The target is an IS110 family transposase from Actinomycetes.

Target sequence: MSMLAELVEVVIGVGTHKHTHTAAVLDARTGAVQDRATVDADPDGYAQLLSLAERRSGLRAWAIEGTGGYGAGLARHLADAGELVVELDRPRRPARRSP

Starting binder sequence: MRIRLSDNSPRDVILAIALLEGYIEAEGDREEAIELIQDLIREIEKGAGSDPTIREIVYKLKEMKRAVENGLPLEELPEYFREMRAIADNQ

Modelled complex:
């Protein structure tokens, strides 16, 4: 983390949904929004998001919530392409298997 | 793969903040933003020592969370993020 934190120049945030994903590309040092896109939640859409991020040079990190749910396909696609995917931790309501 | 904050460096915290900012910019959901800000505060505090720069950033994160809870538009969050970056740069 700390070595990558010094090198990361681009951050891509992705909101994942059943049928679409929406991404914002930011300059990591300033927070300036460089681009946005909404794509279908399928391999063609994943490739479009990667192309969007590749418009800027430098080391990238992707912030994706839901990598075990609607974002799983995207996360796998990006990992297979060698991208750094960071899952944002948030409080889960753990599934208690009571019922 | 998940990445966790493991050393209290301001650079690690600023990367986590940039990732949070990017996600909020993409998703734009107020309730999720509040939850994610709280999660980030918890992550930083788990690894935090007594670094005054990190404490000041956490204070600003808490202020931002309260502001969103009280109705601050998400479009105003970039100002808070810029302040956090400035805190880290002054060290």

All structures and binding effects described here are computed rather than measured.

The first variant changes binder glycine 22 to phenylalanine, glutamate 25 to tryptophan and glutamate 32 to arginine. Gly22 grazes the target's Val11, Gly13, Ala24 and Leu26, while Glu25 and Glu32 form salt bridges with target Arg36 and Arg90, respectively. The predicted affinity falls far below that of the starting design, which remains the template for further substitutions. No reliable bound arrangement emerges. Crowding by two aromatic rings and removal of the salt-bridging acids are both plausible causes.

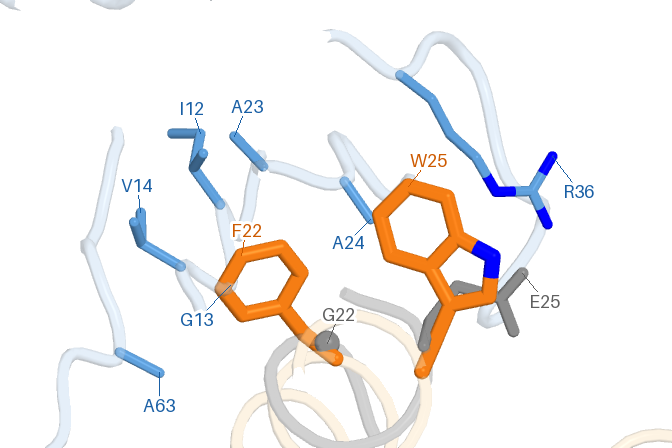
Glycine 22 to phenylalanine and glutamate 25 to tryptophan, overlaid on the earlier pose near target Gly13, Ala24 and Arg36, with old side chains gray, new ones orange and target residues blue. Only one of the repeated predictions is pictured each time, with dashes for its possible hydrogen bonds; the discussion ignores those that don't recur across predictions.

Next, proline 78 to serine alters a residue in the binder's fourth helix that has no persistent target contact. The substitution is expected to weaken the complex and is not kept. Serine makes no lasting contact either, and although binder Met1 gains a backbone hydrogen bond with target Glu87, the contacts do not explain the loss.

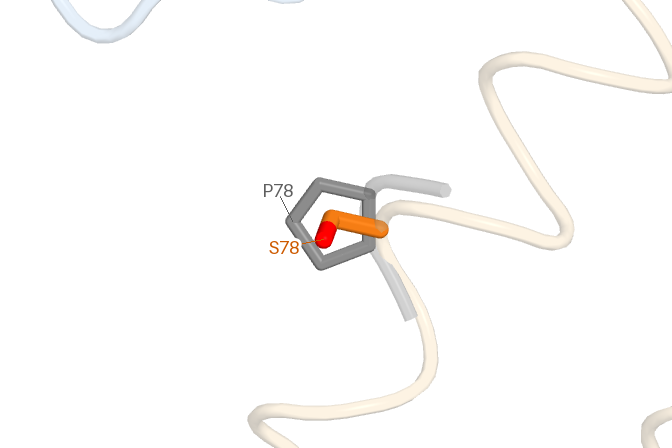
Proline 78 to serine, with no target residue near enough to draw.

Another variant combines arginine 4 to glycine, glycine 22 to alanine and glutamate 25 to tyrosine. Binder Arg4 has no steady partner, Gly22 only brushes the target, and Glu25 lies against target Ala24, Leu26, Val33 and Arg36. The combination is likely an improvement and becomes the template. The binder shifts, settling Ala22 against target Val11, Ile12 and Leu26, and Tyr25 against Ala24, Val33 and Arg36, while Gly4 remains free. A methyl group may fill a shallow hydrophobic space and stabilize the first helix, but no substitution can be credited individually.

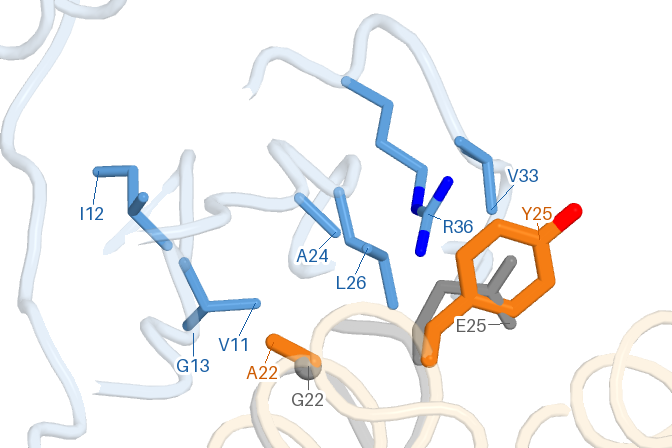
Glycine 22 to alanine and glutamate 25 to tyrosine, beside target Val11, Ile12, Leu26 and Arg36.

Glutamate 35 to glutamine, arginine 82 to leucine and arginine 85 to glutamate are then tried together. Binder Glu35 has no regular contact, whereas Arg82 and Arg85 hydrogen-bond to the backbone of target Thr30 and Ala28, respectively. Versus the template, this variant is probably an equally good binder, and it is set aside. Both hydrogen bonds disappear, but Gln35 forms one with target Arg92, and position 85 no longer holds a positive charge beside target Arg29. Gains and losses may cancel.

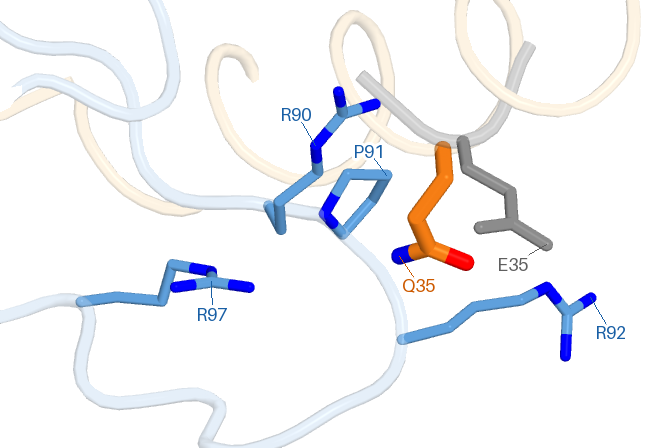
Glutamate 35 to glutamine, near target Pro91 and Arg92.

The following variant carries tyrosine 23 to asparagine, glutamate 32 to glutamine and aspartate 39 to methionine. Binder Tyr23 rests on target Val14, Glu65 and Leu88, Glu32 pairs with Arg90, and Asp39 touches Pro91. Our model suggests that these substitutions severely hinder recognition of the target, so the template stands. Asn23 hydrogen-bonds to the Val14 backbone and still touches Leu88, Gln32 loses the salt bridge, and Met39 stays on Pro91. Losing both a broad aromatic surface and a charge pair probably outweighs the new bond.

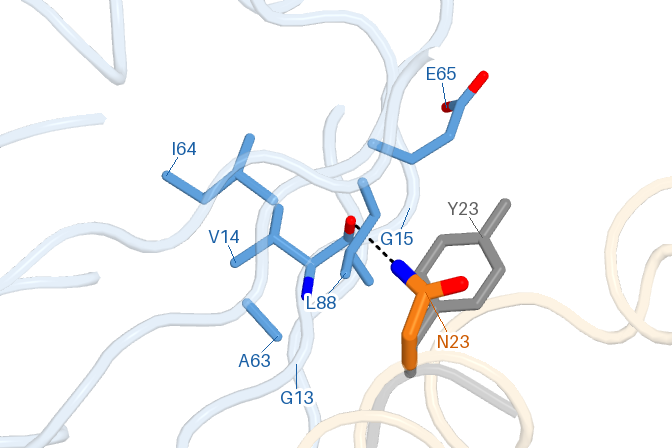
Tyrosine 23 to asparagine, among target Val14, Glu65 and Leu88.

Proline 78 to serine is tried again on the current template, where the proline touches target Gly31. With serine swapped in, the binder is predicted to bind much like the template, and proline stays. Serine keeps the Gly31 contact. The contrast with the earlier result suggests that this substitution's effect depends on the surrounding design.

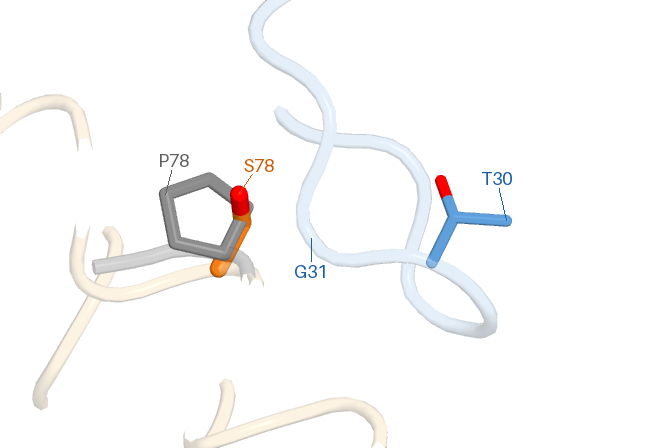
Proline 78 to serine, beside target Thr30 and Gly31.

Arginine 85 to lysine replaces a binder side chain that hydrogen-bonds to the target's Ala28 backbone and lies along Arg29. The computed affinity roughly equals that of the template, which is retained. Lysine keeps the Arg29 contact without the hydrogen bond, suggesting that this bond contributes little.

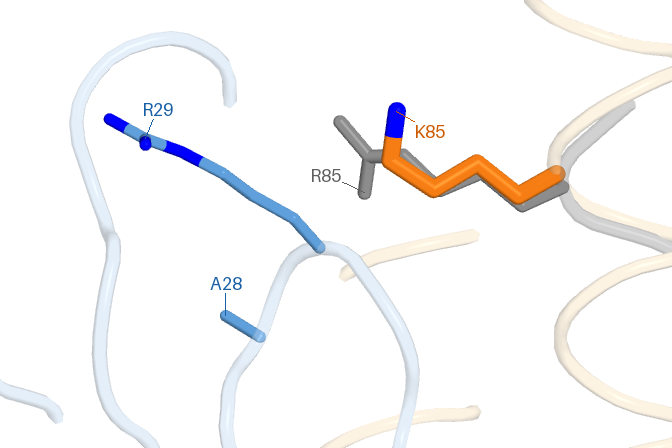
Arginine 85 to lysine, next to target Ala28 and Arg29.

Alanine 26 to methionine alters a first-helix residue that sits against target Ala23 and Ala24 and hydrogen-bonds through its backbone to Arg36. This substitution is expected to weaken the complex greatly and is dropped. The binder no longer finds a dependable placement. The helix probably lies so close to the target's strands here that a long side chain has no room.

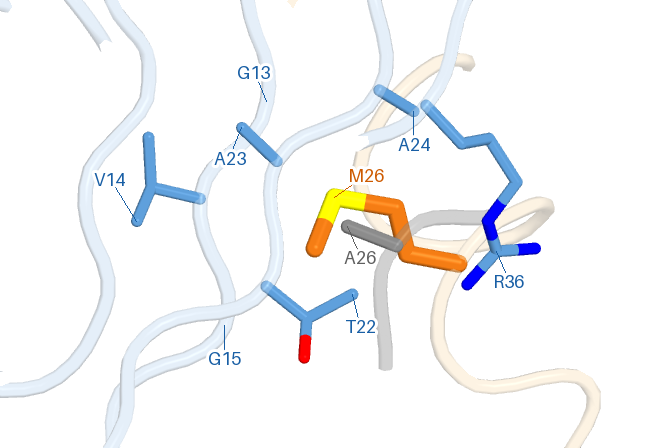
Alanine 26 to methionine, near target Gly13, Val14, Ala23 and Ala24.

A further variant joins leucine 19 to alanine, tyrosine 23 to arginine and arginine 85 to lysine. Binder Leu19 covers target Val11, Ala61, Trp62, Ala63 and Val86, Tyr23 covers Val14, Glu65 and Leu88, and Arg85 meets Ala28 and Arg29. The set is likely a major setback and is discarded. The binder moves, Ala19 scarcely reaches Val11 and Ala63, and Arg23 forms a salt bridge with Glu65. Since Lys85 was tolerated alone, lost hydrophobic packing at 19, 23 or both is the likelier cause.

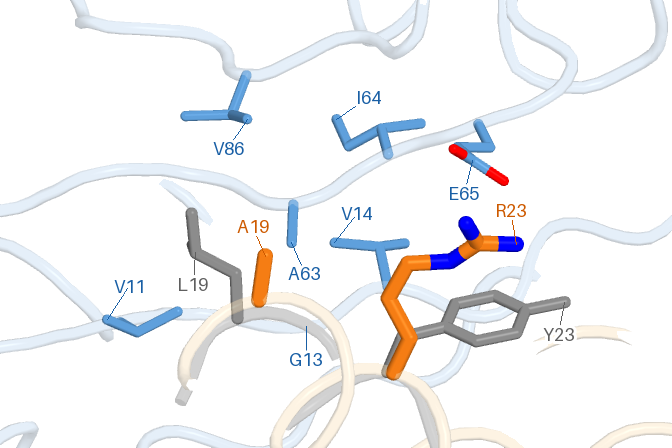
Leucine 19 to alanine and tyrosine 23 to arginine, facing target Val11, Ala63, Glu65 and Val86.

Lysine 46 to asparagine changes a second-helix residue with no sustained target contact. Versus the template, the variant probably binds about equally well, and it is not adopted. Asparagine also stays clear of the target, consistent with a position outside the interface.

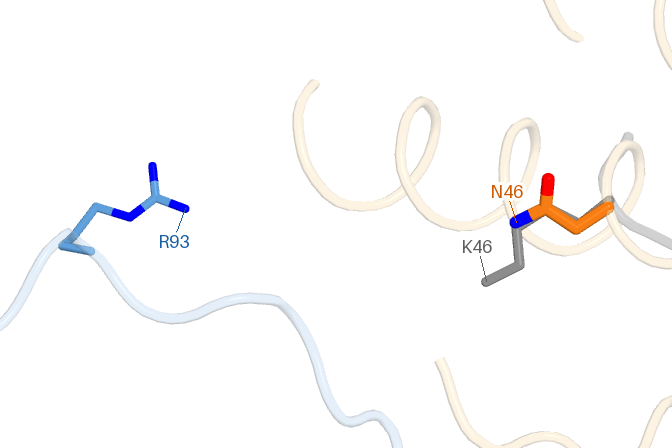
Lysine 46 to asparagine, with target Arg93.

Tyrosine 25 to alanine removes the binder ring lying against target Ala24, Val33 and Arg36. Our model suggests that this enhances recognition of the target, and the variant becomes the template. Ala25 gives up that packing and hydrogen-bonds to Arg36 through its backbone. The ring is evidently dispensable, and a small, helix-favoring residue may let the binder seat more comfortably.

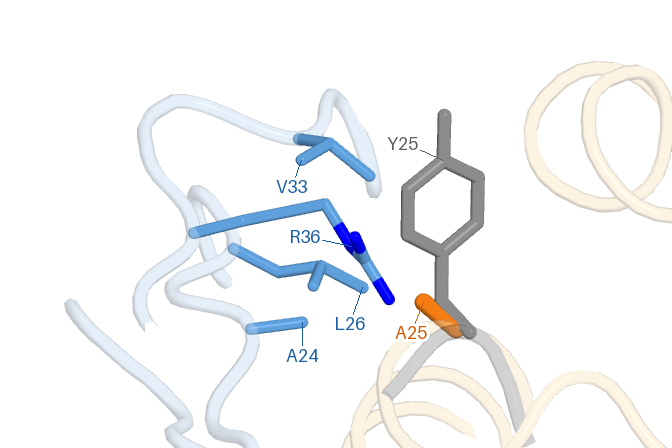
Tyrosine 25 to alanine, beside target Ala24, Val33 and Arg36.

Methionine 1 to leucine, glutamate 27 to arginine and leucine 36 to serine come next. Binder Met1 has no stable contact, Glu27 hydrogen-bonds to target His17, and Leu36 leans on target Arg90. With these swapped in, the design ends up a weaker predicted binder and is not kept. Leu1 reaches target Val86 and Leu88, Arg27 trades His17 for a salt bridge with Glu65, and Ser36 only skims Arg90. The new contacts apparently fail to repay the losses, which include binder Ala26's backbone bond to target Arg36.

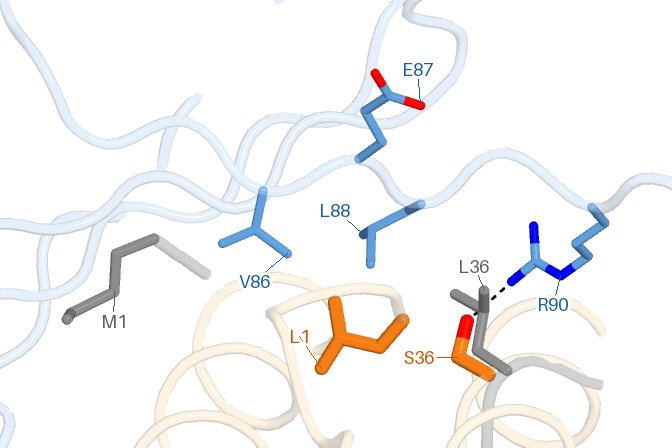
Methionine 1 to leucine and leucine 36 to serine, with the old binder overlaid on the new pose near target Val86, Leu88 and Arg90.

Another variant introduces aspartate 7 to serine, alanine 22 to leucine and glutamate 27 to leucine. Binder Asp7 brushes target Ser2, Ala22 nestles against Val11, Ile12 and Leu26, and Glu27 bonds to His17. The predicted affinity trails that of the template by a wide margin, and the substitutions are abandoned. No credible complex is obtained. Leu22 may be too large for its site, and Leu27 cannot make the side-chain hydrogen bond.

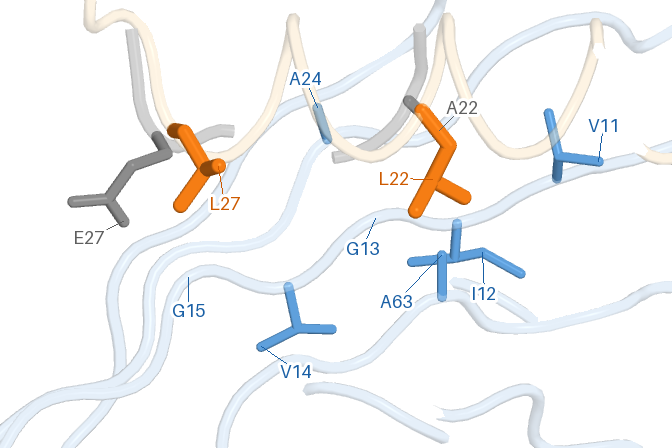
Alanine 22 to leucine and glutamate 27 to leucine, overlaid on the earlier pose near target Val11, Ile12 and Gly15.

Alanine 22 to leucine is then combined with alanine 25 to glutamine and glutamate 27 to aspartate. The original residues contact the target's Val11 patch, Arg36 and His17, respectively. This combination is expected to weaken the complex sharply, leaving the template in place. The binding mode is again unresolved. The shared Leu22 points to crowding, although a larger residue at 25 or a shorter acid at 27 could contribute.

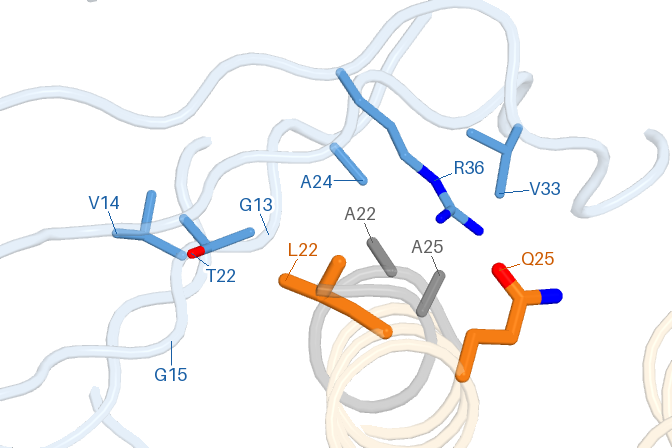
Alanine 22 to leucine and alanine 25 to glutamine, near target Gly13, Ala24, Val33 and Arg36.

Alanine 22 to valine is tested with tyrosine 23 to glutamine and proline 78 to tyrosine. Binder Ala22 and Tyr23 lie on the target strands around Val11 and Val14, and Pro78 touches Gly31. The variant is likely a severe setback and is not carried forward. Its position on the target cannot be established with confidence. Branched valine suits helices poorly and may crowd the site, but the lost ring at 23 and added bulk at 78 cloud the interpretation.

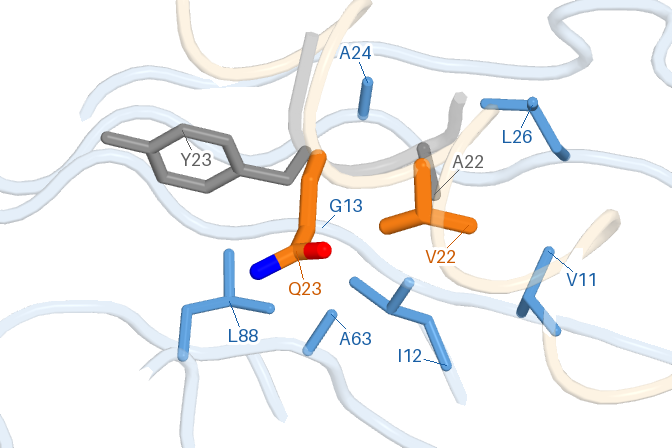
Alanine 22 to valine and tyrosine 23 to glutamine, overlaid on the earlier pose near target Val11, Leu26 and Leu88.

Arginine 2 to histidine alters a binder loop residue with no consistent contact in the template. Versus the template, this is probably an equally good binder, and arginine is retained. His2 touches and hydrogen-bonds to target Asp89, but such a peripheral, possibly mobile contact seems to add little.

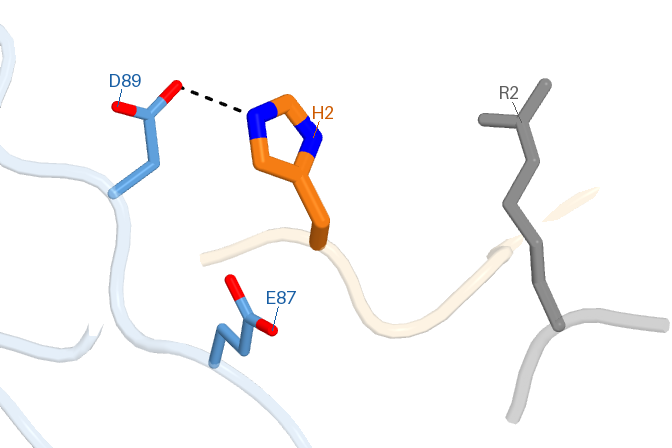
Arginine 2 to histidine, with the old binder overlaid on the new pose beside target Glu87 and Asp89.

The best design overall carries arginine 4 to glycine, glycine 22 to alanine and glutamate 25 to alanine, the last reached by way of tyrosine. It is predicted to bind far better than the starting design, with a confidently modelled interface.

Final binder sequence: MRIGLSDNSPRDVILAIALLEAYIAAEGDREEAIELIQDLIREIEKGAGSDPTIREIVYKLKEMKRAVENGLPLEELPEYFREMRAIADNQ

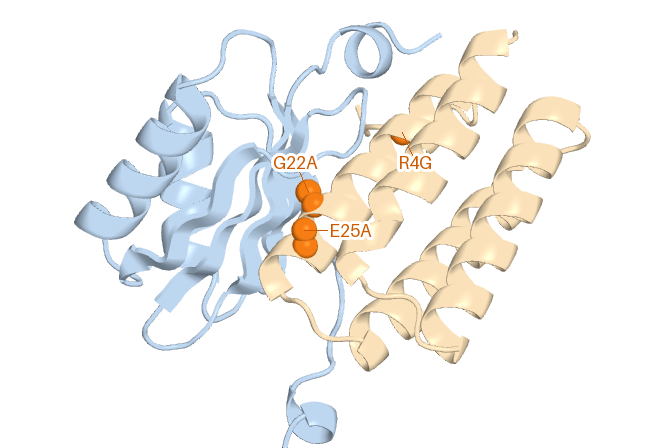
The whole final complex, with the target pale blue, the binder pale orange and side chains that differ from the start as orange spheres.

The predictions favor a binder whose first helix lies close against the target's strands, with alanine at binder positions 22, 25 and 26. Ala22 meets target Val11, Ile12 and Leu26, while the backbone at 25 and 26 bonds to Arg36. Beside them, the models favor larger side chains with hydrophobic surface: Leu19 over target Val11, Ala63 and Val86, and Tyr23 over Val14 and Leu88, although neither was varied alone.

Around this core, the favored design keeps binder Glu27 on target His17, Leu36 on Arg90, and the acids at 32 and 35 paired with Arg92. Its Phe81 covers the target loop from Ala28 to Gly31, while binder positions 2, 35, 46, 82 and 85 tolerate the substitutions tried. The predictions argue against bulk at 26 and against exchanging core packing for new polar contacts. They also discourage anything larger than alanine at 22, though that evidence comes only from combined substitutions.